An arginine, with its long side chain and positively charged tip, sits on a helix at the binding site of the bacterial HTH-type transcriptional repressor YtrA. The rest of the site mixes small nonpolar residues with polar and charged ones. A 64-residue helical minibinder was varied against this surface, and each mutant was compared with the current lead, initially the starting design. All structures and effects on binding described here were predicted by computation, and none was measured in a laboratory.

Target sequence: MQIQLSEADGTPYYQQVVNQVKFLVASGRLQPHDQLPSVRGLAQQLTITPNTVARAYRELEAEGVVISRRGSGVYISDGVSPLSSKEKRRILNERMDALLTESRQLGVDEQTLLKLLHERSQKFDAHTLEVEP

Starting binder: SLAEYYIRQAEAVYKKMDTPTLDEVPGLADELGVLVDKAIAAGGYTEEEKKKIKELKEMSRPDQ

A model of the two together, with the target as the first chain:
């Protein structure tokens, strides 16, 4: 499970974990019955506290995204489904609107944004989102 | 040494977080913190043990 935390985001780490797990479910990269890392395992991977991971997992459980199976672990709920194409576009458009707003403030035009998108996409395909050990 | 004993106990508690129910995590974090504090109070730890104490203390902190 690939999650990247941002200290500069201003969003609490537990909320970032919640949001990224929901995104992975929505994209179909996490499917019903998939097992999530243990609390300790994810805390070590992300260099955050076990309490932070536990809070994130409890919020996901309260929202019906995951289930906690005592003695076994935390799993994606069988009641989840990937988002429709319309909902996926809505979520991406919200992120795109934020990017466009900041780009205008930075004086970056659309052609430069398209170039950056292409460059980032090629880097992503060549190396994945995984950070080298 | 006494510090080494408390560090070893703290590491055992931290390993229990591999399979706990989510409701048990705060209690395990509290227990971890207590053991780390006892290791600090005991003193006499090496630089390697000092680094481990810092790591374990950080893992005992409340959510972020």
């Amino acid at each position: 499970m690939q999650i990247q935390l941002s200290e500069a985001d201003g969003t609490p780490y537990y909320q970032q974990v919640v949001n990224q797990v929901k995104f992975l479910v929505a994209s179909g990269r996490l499917q019903p019955h998939d097992q999530l890392p243990s609390v300790r395992g994810l805390a070590q991977q992300l260099t955050i506290t076990p309490n932070t991971v536990a809070r994130a997992y409890r919020e996901l459980e309260a929202e019906g995204v995951v289930i906690s199976r005592r003695g076994s672990g935390v799993y994606i709920s069988d009641g989840v489904s990937p988002l429709s194409s319309k909902e996926k576009r809505r979520i991406l458009n919200e992120r795109m609107d934020a990017l466009l707003t900041e780009s205008r403030q930075l004086g970056v035009d659309e052609q430069t944004l398209l170039k950056l998108l292409h460059e980032r996409s090629q880097k992503f395909d060549a190396h994945t989102l995984e950070v080298e050990p | 040494s006494l510090a080494e004993y408390y560090i070893r106990q703290a590491e055992a508690v931290y390993k229990k977080m591999d399979t706990p129910t989510l409701d048990e995590v705060p209690g395990l974090a509290d227990e971890l913190g207590v053991l780390v504090d006892k290791a600090i109070a005991a003193g006499g730890y090496t630089e390697e043990e000092k680094k481990k104490i810092k790591e374990l203390k950080e893992m005992s902190r409340p959510d972020q």

## Mutant 1: D18Y

The replacement D18Y, in the binder's first helix, was predicted to impair binding. The aspartate had rested against target R40 and formed a salt bridge with it, which a neutral tyrosine cannot do. The mutant could not be placed reliably on the target, so the lost charge was only a plausible cause.

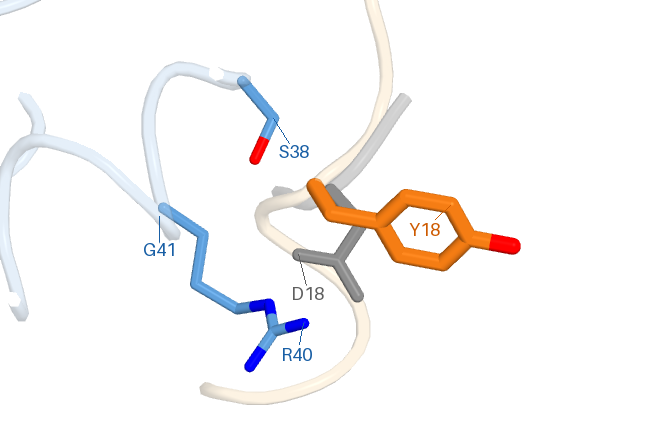
Binder replacement D18Y, with the old side chain in gray, the new one in orange, and target S38, R40 and G41 in blue. Throughout, dashed lines are the polar contacts of just the one model drawn; some don't hold up in repeat predictions, and the text doesn't count them.

## Mutant 2: L22M

In the second helix, L22M left predicted binding about the same and was not kept. Leucine lay against target Y57 and R58, and methionine also reached V39 and A54. Binder T19 gained contact with target G71, while binder D18 and D63 lost packing against target R40 and R55, respectively. Another long nonpolar side chain was apparently an adequate substitute.

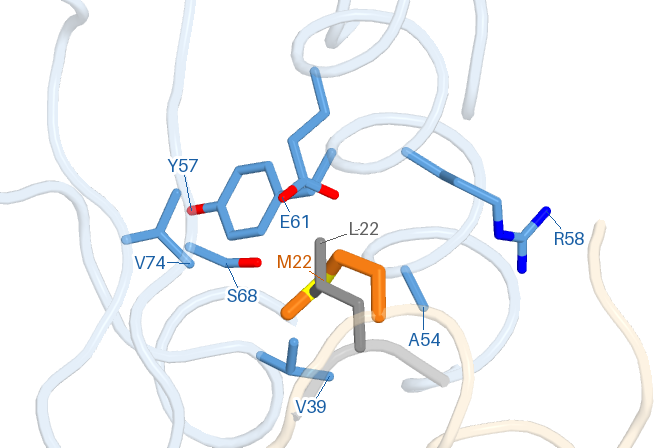
L22M with target V39, A54, Y57 and R58.

## Mutant 3: V25I

V25I, also in the second helix, made no appreciable difference to predicted binding. Both side chains met the nonpolar patch of target V39, P50 and A54. The extra carbon of isoleucine found no new partner, and valine stayed.

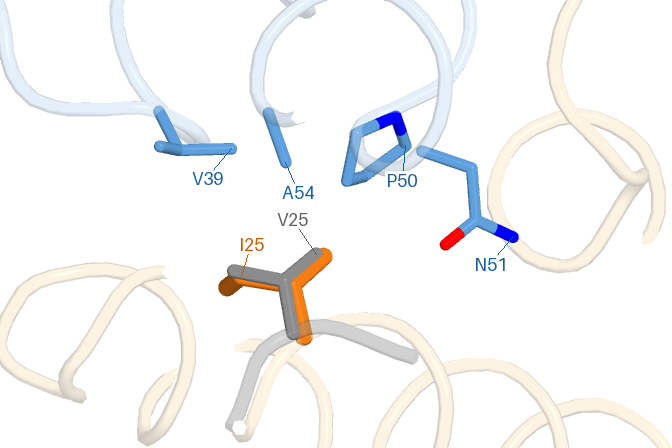
V25I beside target V39, P50, N51 and A54.

## Mutant 4: E58F

E58F, in the third helix, was predicted to improve binding greatly. Glutamate had only grazed target T49, whereas phenylalanine lay across the loop formed by target T47, I48 and T49. The ring probably buried nonpolar surface that the charged side chain had left uncovered. Although binder Q64 lost its packing against target Y13, this mutant became the current lead.

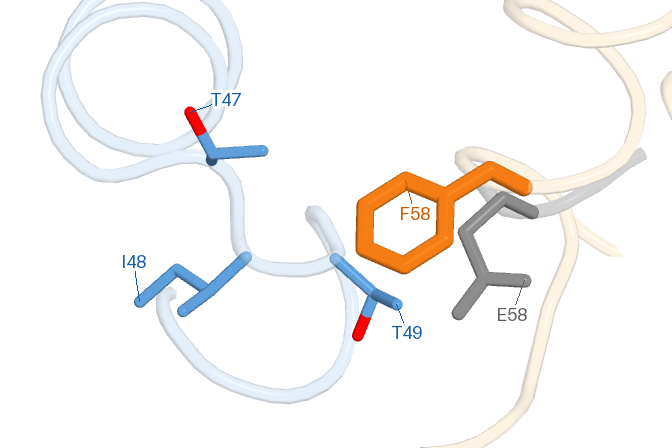
E58F with target T47, I48 and T49.

## Mutant 5: P26Y

Introducing P26Y into the second helix was predicted to impair binding severely. Proline made only glancing contact with target N51 and R58, and tyrosine pressed against both. The added contact did not explain the result, though the ring may have been too bulky or proline may have helped to shape the helix.

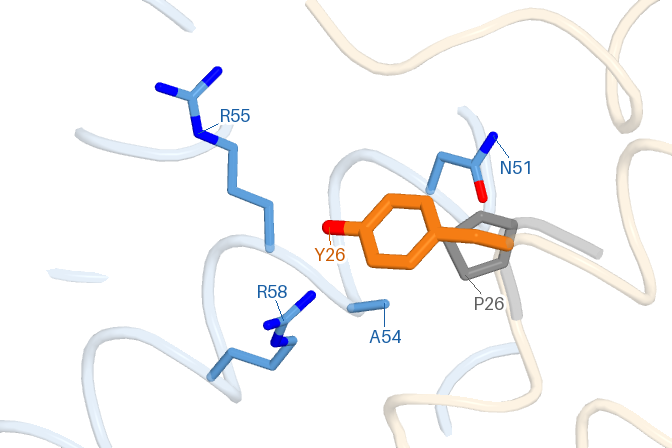
P26Y near target N51, A54, R55 and R58.

## Mutant 6: P26F

P26F was predicted to impair binding greatly as well. Phenylalanine went beyond proline's light touch to contact target N51, A54 and R58. Since both rings fared badly, bulk or the loss of proline's backbone constraint was a likelier cause than the tyrosine hydroxyl. Proline was retained.

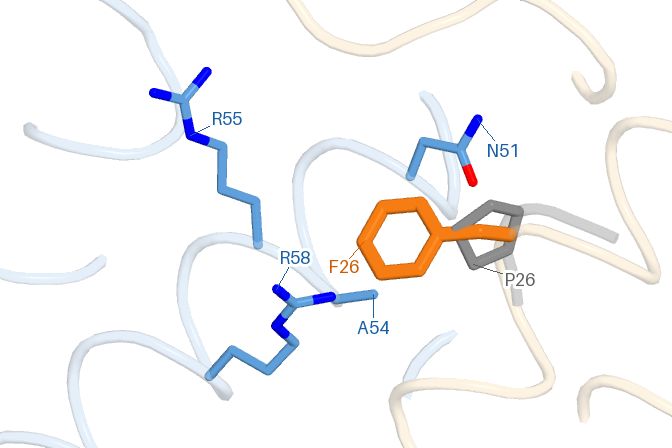
P26F near target N51, A54, R55 and R58.

## Mutant 7: L22A

Shortening the side chain with L22A was predicted to impair binding sharply. In the current lead, leucine touched target Y57, R58 and S68. Alanine touched target A54 and R58 and made a backbone hydrogen bond to the latter, while binder V25 gained contact with target N51. These additions seemingly could not make up for leucine's reach and nonpolar bulk.

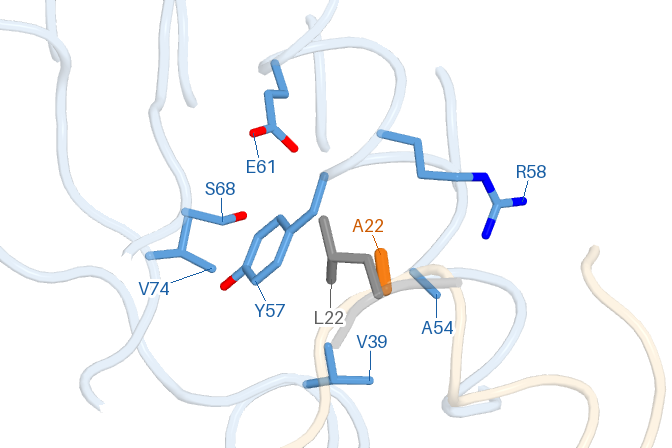
L22A with target A54, Y57, R58 and S68.

## Mutant 8: E55F

The third-helix replacement E55F was predicted to improve binding. Glutamate had no stable contact with the target, but phenylalanine settled against target Q44, whose flat amide and methylene groups can support a ring. Binder Y14 also gained a hydrogen bond to that glutamine, and binder Q64 regained packing against target Y13, so some benefit may have been indirect. The current lead now carried E55F+E58F.

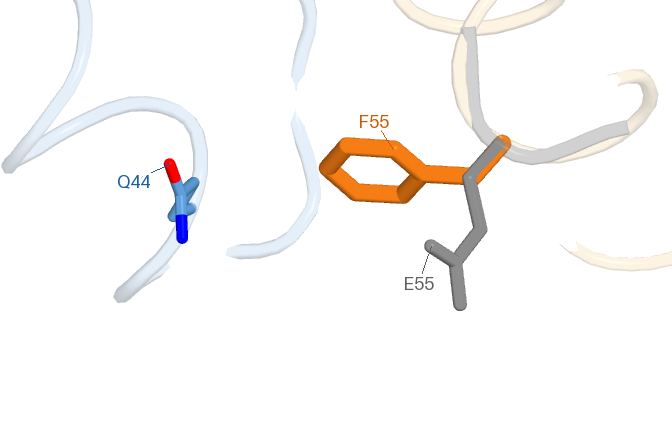
E55F beside target Q44.

## Mutant 9: M59Y

M59Y, a turn further along the third helix, was predicted to impair binding greatly. Methionine fitted against target A43, Q44 and P50. Tyrosine kept A43 and P50 but lost Q44, while binder Q64 gained contact with target T49. A flexible, unbranched chain probably followed this surface better than a rigid ring could.

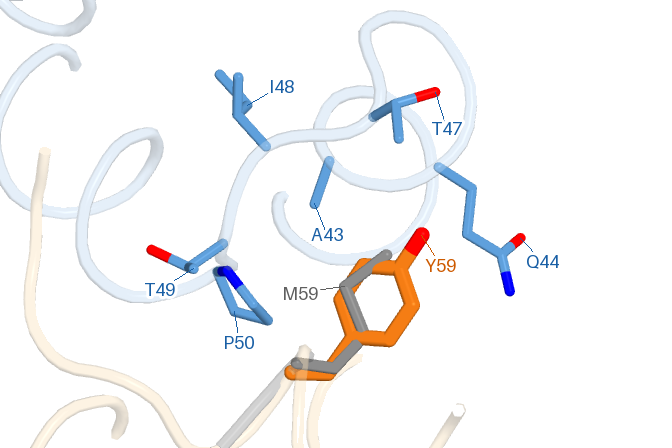
M59Y with target A43, Q44, T49 and P50.

## Mutant 10: Y14D

In the first helix, Y14D was predicted to impair binding severely. Tyrosine had lain against target R40 and Q44 and hydrogen-bonded to Q44. Aspartate formed a salt bridge with R40 but no longer reached Q44. Binder D18 also lost a hydrogen bond to target S38, and binder M59 lost contact with target A43 and Q44, although binder Q64 gained packing against target T49. The new charge pair appeared to be a poor exchange for the ring and the packing around it.

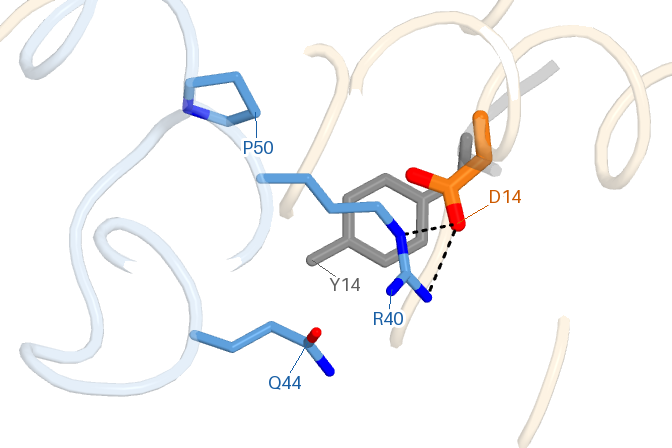
Y14D with target R40, Q44 and P50.

## Mutant 11: Y14F

Y14F was predicted to improve binding. Phenylalanine preserved the ring contacts with target R40 and Q44 while giving up the hydrogen bond, and binder D63 lost packing against target R55. The contacts alone did not explain the gain, but the hydroxyl may have cost more to strip of water than its bond repaid. The current lead became Y14F+E55F+E58F.

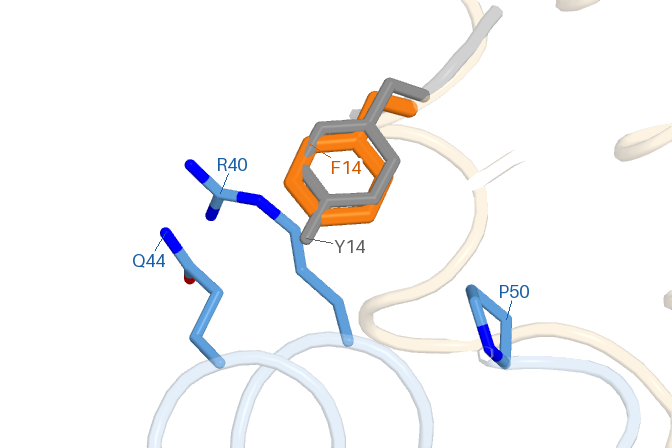
Y14F with target R40, Q44 and P50.

## Mutant 12: L22P

The replacement L22P was predicted to impair binding. Proline touched target Y57 and R58, as leucine had, and added contact with A54 and a backbone hydrogen bond to R58. However, binder P20 lost contact with target V39. Drawing a shorter side chain up to the target may have displaced the adjoining binder loop.

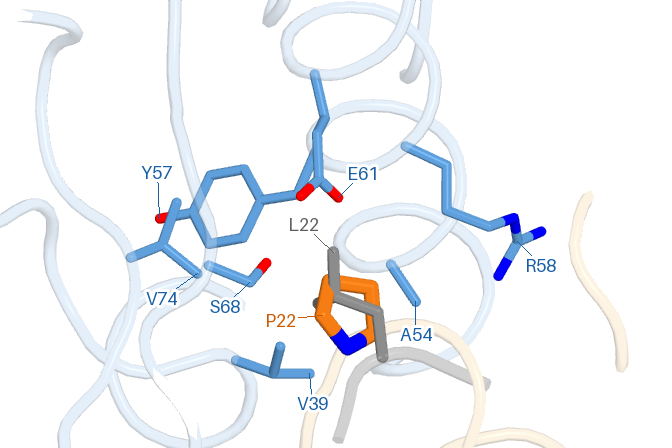
L22P among target V39, A54, Y57 and R58.

## Mutant 13: D63A

D63A, in the binder's C-terminal loop, left predicted binding essentially unchanged and was not carried forward. Aspartate had touched target N51 and T52 and formed a salt bridge with target R55, whereas alanine simply rested against N51 and R55. This salt bridge seemed to add little, perhaps because water competed for the charges near the chain's end.

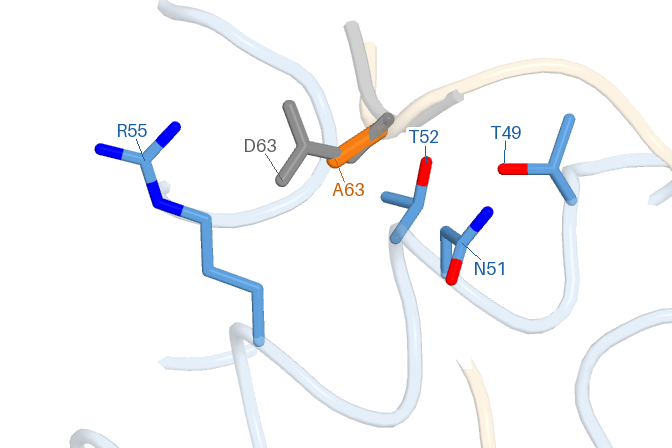
D63A with target T49, N51, T52 and R55.

## Mutant 14: R61K

In the same loop, R61K was predicted to be neutral for binding. Both residues hydrogen-bonded to target N51 through the backbone, which probably explained why the side chains were interchangeable. Arginine remained.

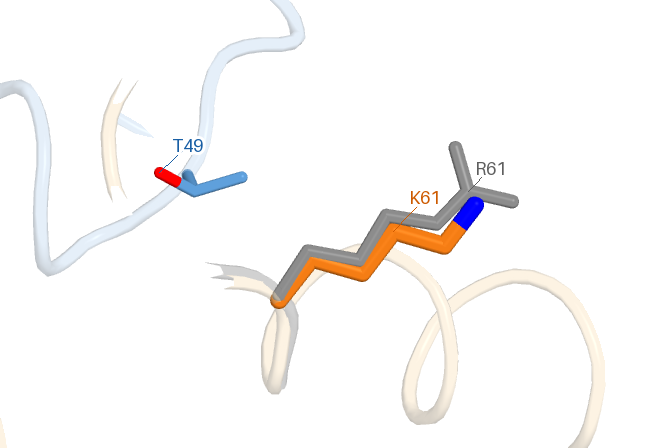
R61K near target T49.

## Mutant 15: D18S

D18S was predicted to impair binding. In the current lead, aspartate hydrogen-bonded to target S38 in addition to its packing and salt bridge with R40. Serine offered only a hydrogen bond to R40, and binder P20 parted from target V39. A neutral hydroxyl was apparently an incomplete substitute for the carboxylate.

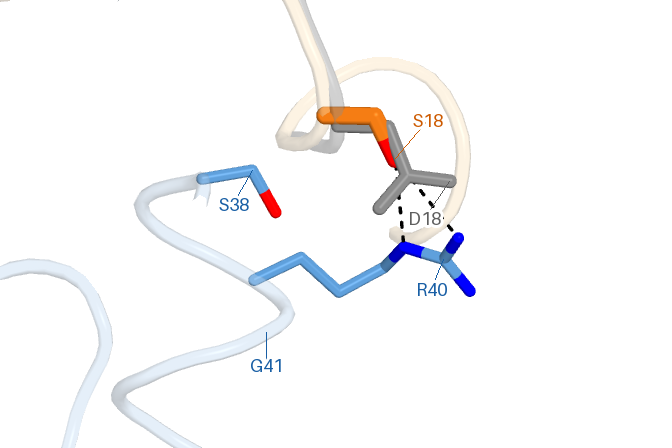
D18S beside target S38, R40 and G41.

## Mutant 16: D18R

Reversing the charge with D18R was predicted to impair binding greatly. The aspartate's interactions gave way to a positive charge close to target R40. Binder M17 also lost packing against that arginine, as did binder P20 against target V39. Repulsion probably compounded the loss of the salt bridge.

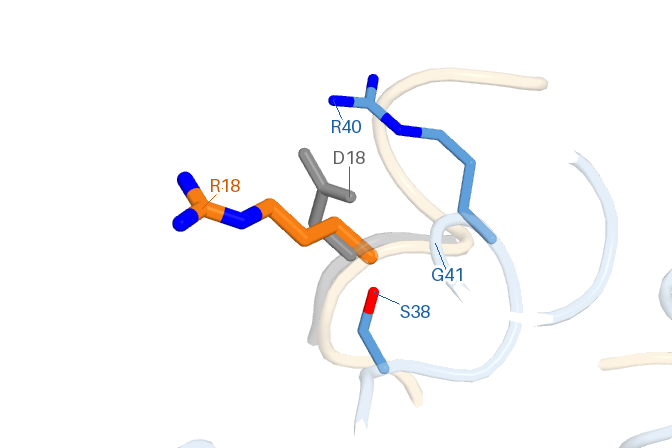
D18R beside target S38, R40 and G41.

## Mutant 17: D18T

D18T was predicted to impair binding. Like serine, threonine traded the aspartate's contacts for a hydrogen bond to target R40, and binder P20 again lost target V39. Taken together, the replacements at this position suggested a need for negative charge.

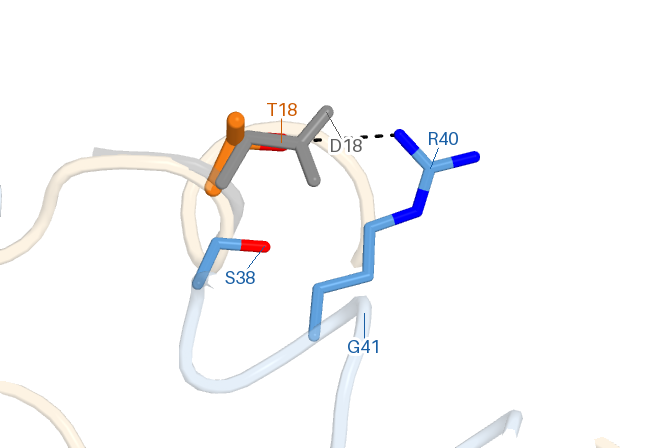
D18T beside target S38, R40 and G41.

## Mutant 18: F58Y

Adding a hydroxyl through F58Y had little effect on predicted binding, so phenylalanine stayed. Tyrosine covered the same target residues, T47, I48 and T49, and added a hydrogen bond to the T47 backbone. Binder D63 also regained packing against target R55. The shared ring appeared to supply most of this position's value.

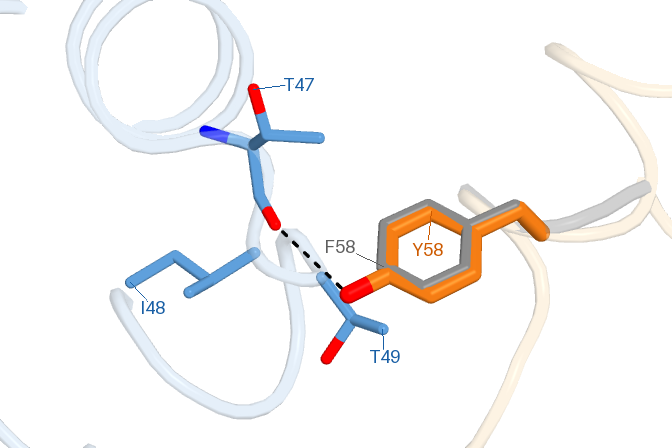
F58Y with target T47, I48 and T49.

## Mutant 19: L22T

L22T was predicted to impair binding sharply. Threonine kept leucine's contacts with target Y57 and R58, adding A54 and a backbone hydrogen bond to R58, while binder P20 lost target V39. A short, partly polar side chain probably filled this space poorly. The contacts resembled those of proline and did not explain the larger penalty.

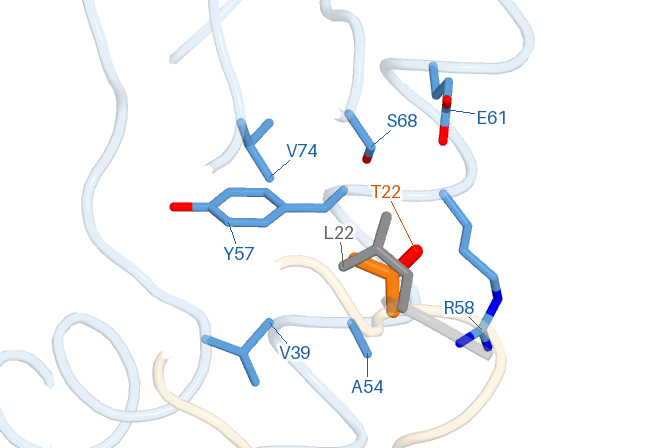
L22T among target V39, A54, Y57 and R58.

## What the predictions favored

The best design overall was Y14F+E55F+E58F. It was predicted to bind far better than the starting design, and its interface was modelled with confidence.

Final binder: SLAEYYIRQAEAVFKKMDTPTLDEVPGLADELGVLVDKAIAAGGYTEEEKKKIKFLKFMSRPDQ

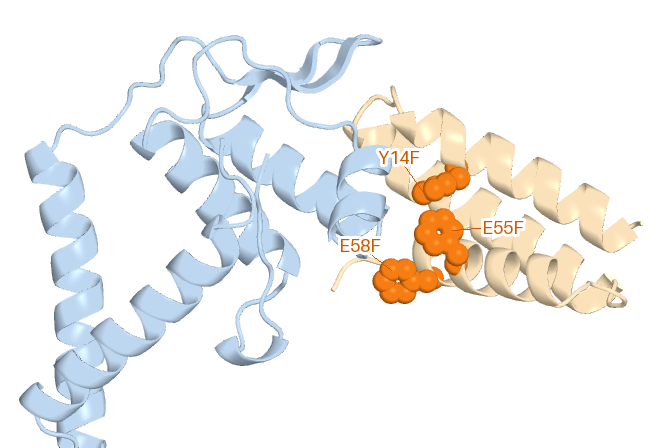
The whole final complex, with the target in pale blue, the binder in pale orange, and the side chains that differ from the start as orange spheres.

The predictions favored aromatic rings over the stretch of YtrA from R40 to T49. At binder position 58, either phenylalanine or tyrosine suited the target's T47 to T49 loop. Phenylalanine was preferred at binder position 55, against target Q44, and at position 14, against target R40 and Q44. Target R40 also called for aspartate at binder position 18, where every alternative tried fared worse.

Elsewhere on the binder, the predictions favored leucine or methionine at position 22, valine or isoleucine at 25, proline at 26 and methionine at 59. Loop positions 61 and 63 tolerated the replacements tried. The changes to avoid were neutral or positive residues at binder position 18, short side chains at 22, aromatic rings at 26, tyrosine at 59 and aspartate at 14. An added hydrogen bond or salt bridge was not enough to improve predicted binding, which appeared to depend more on well-fitted nonpolar side chains and one well-placed negative charge.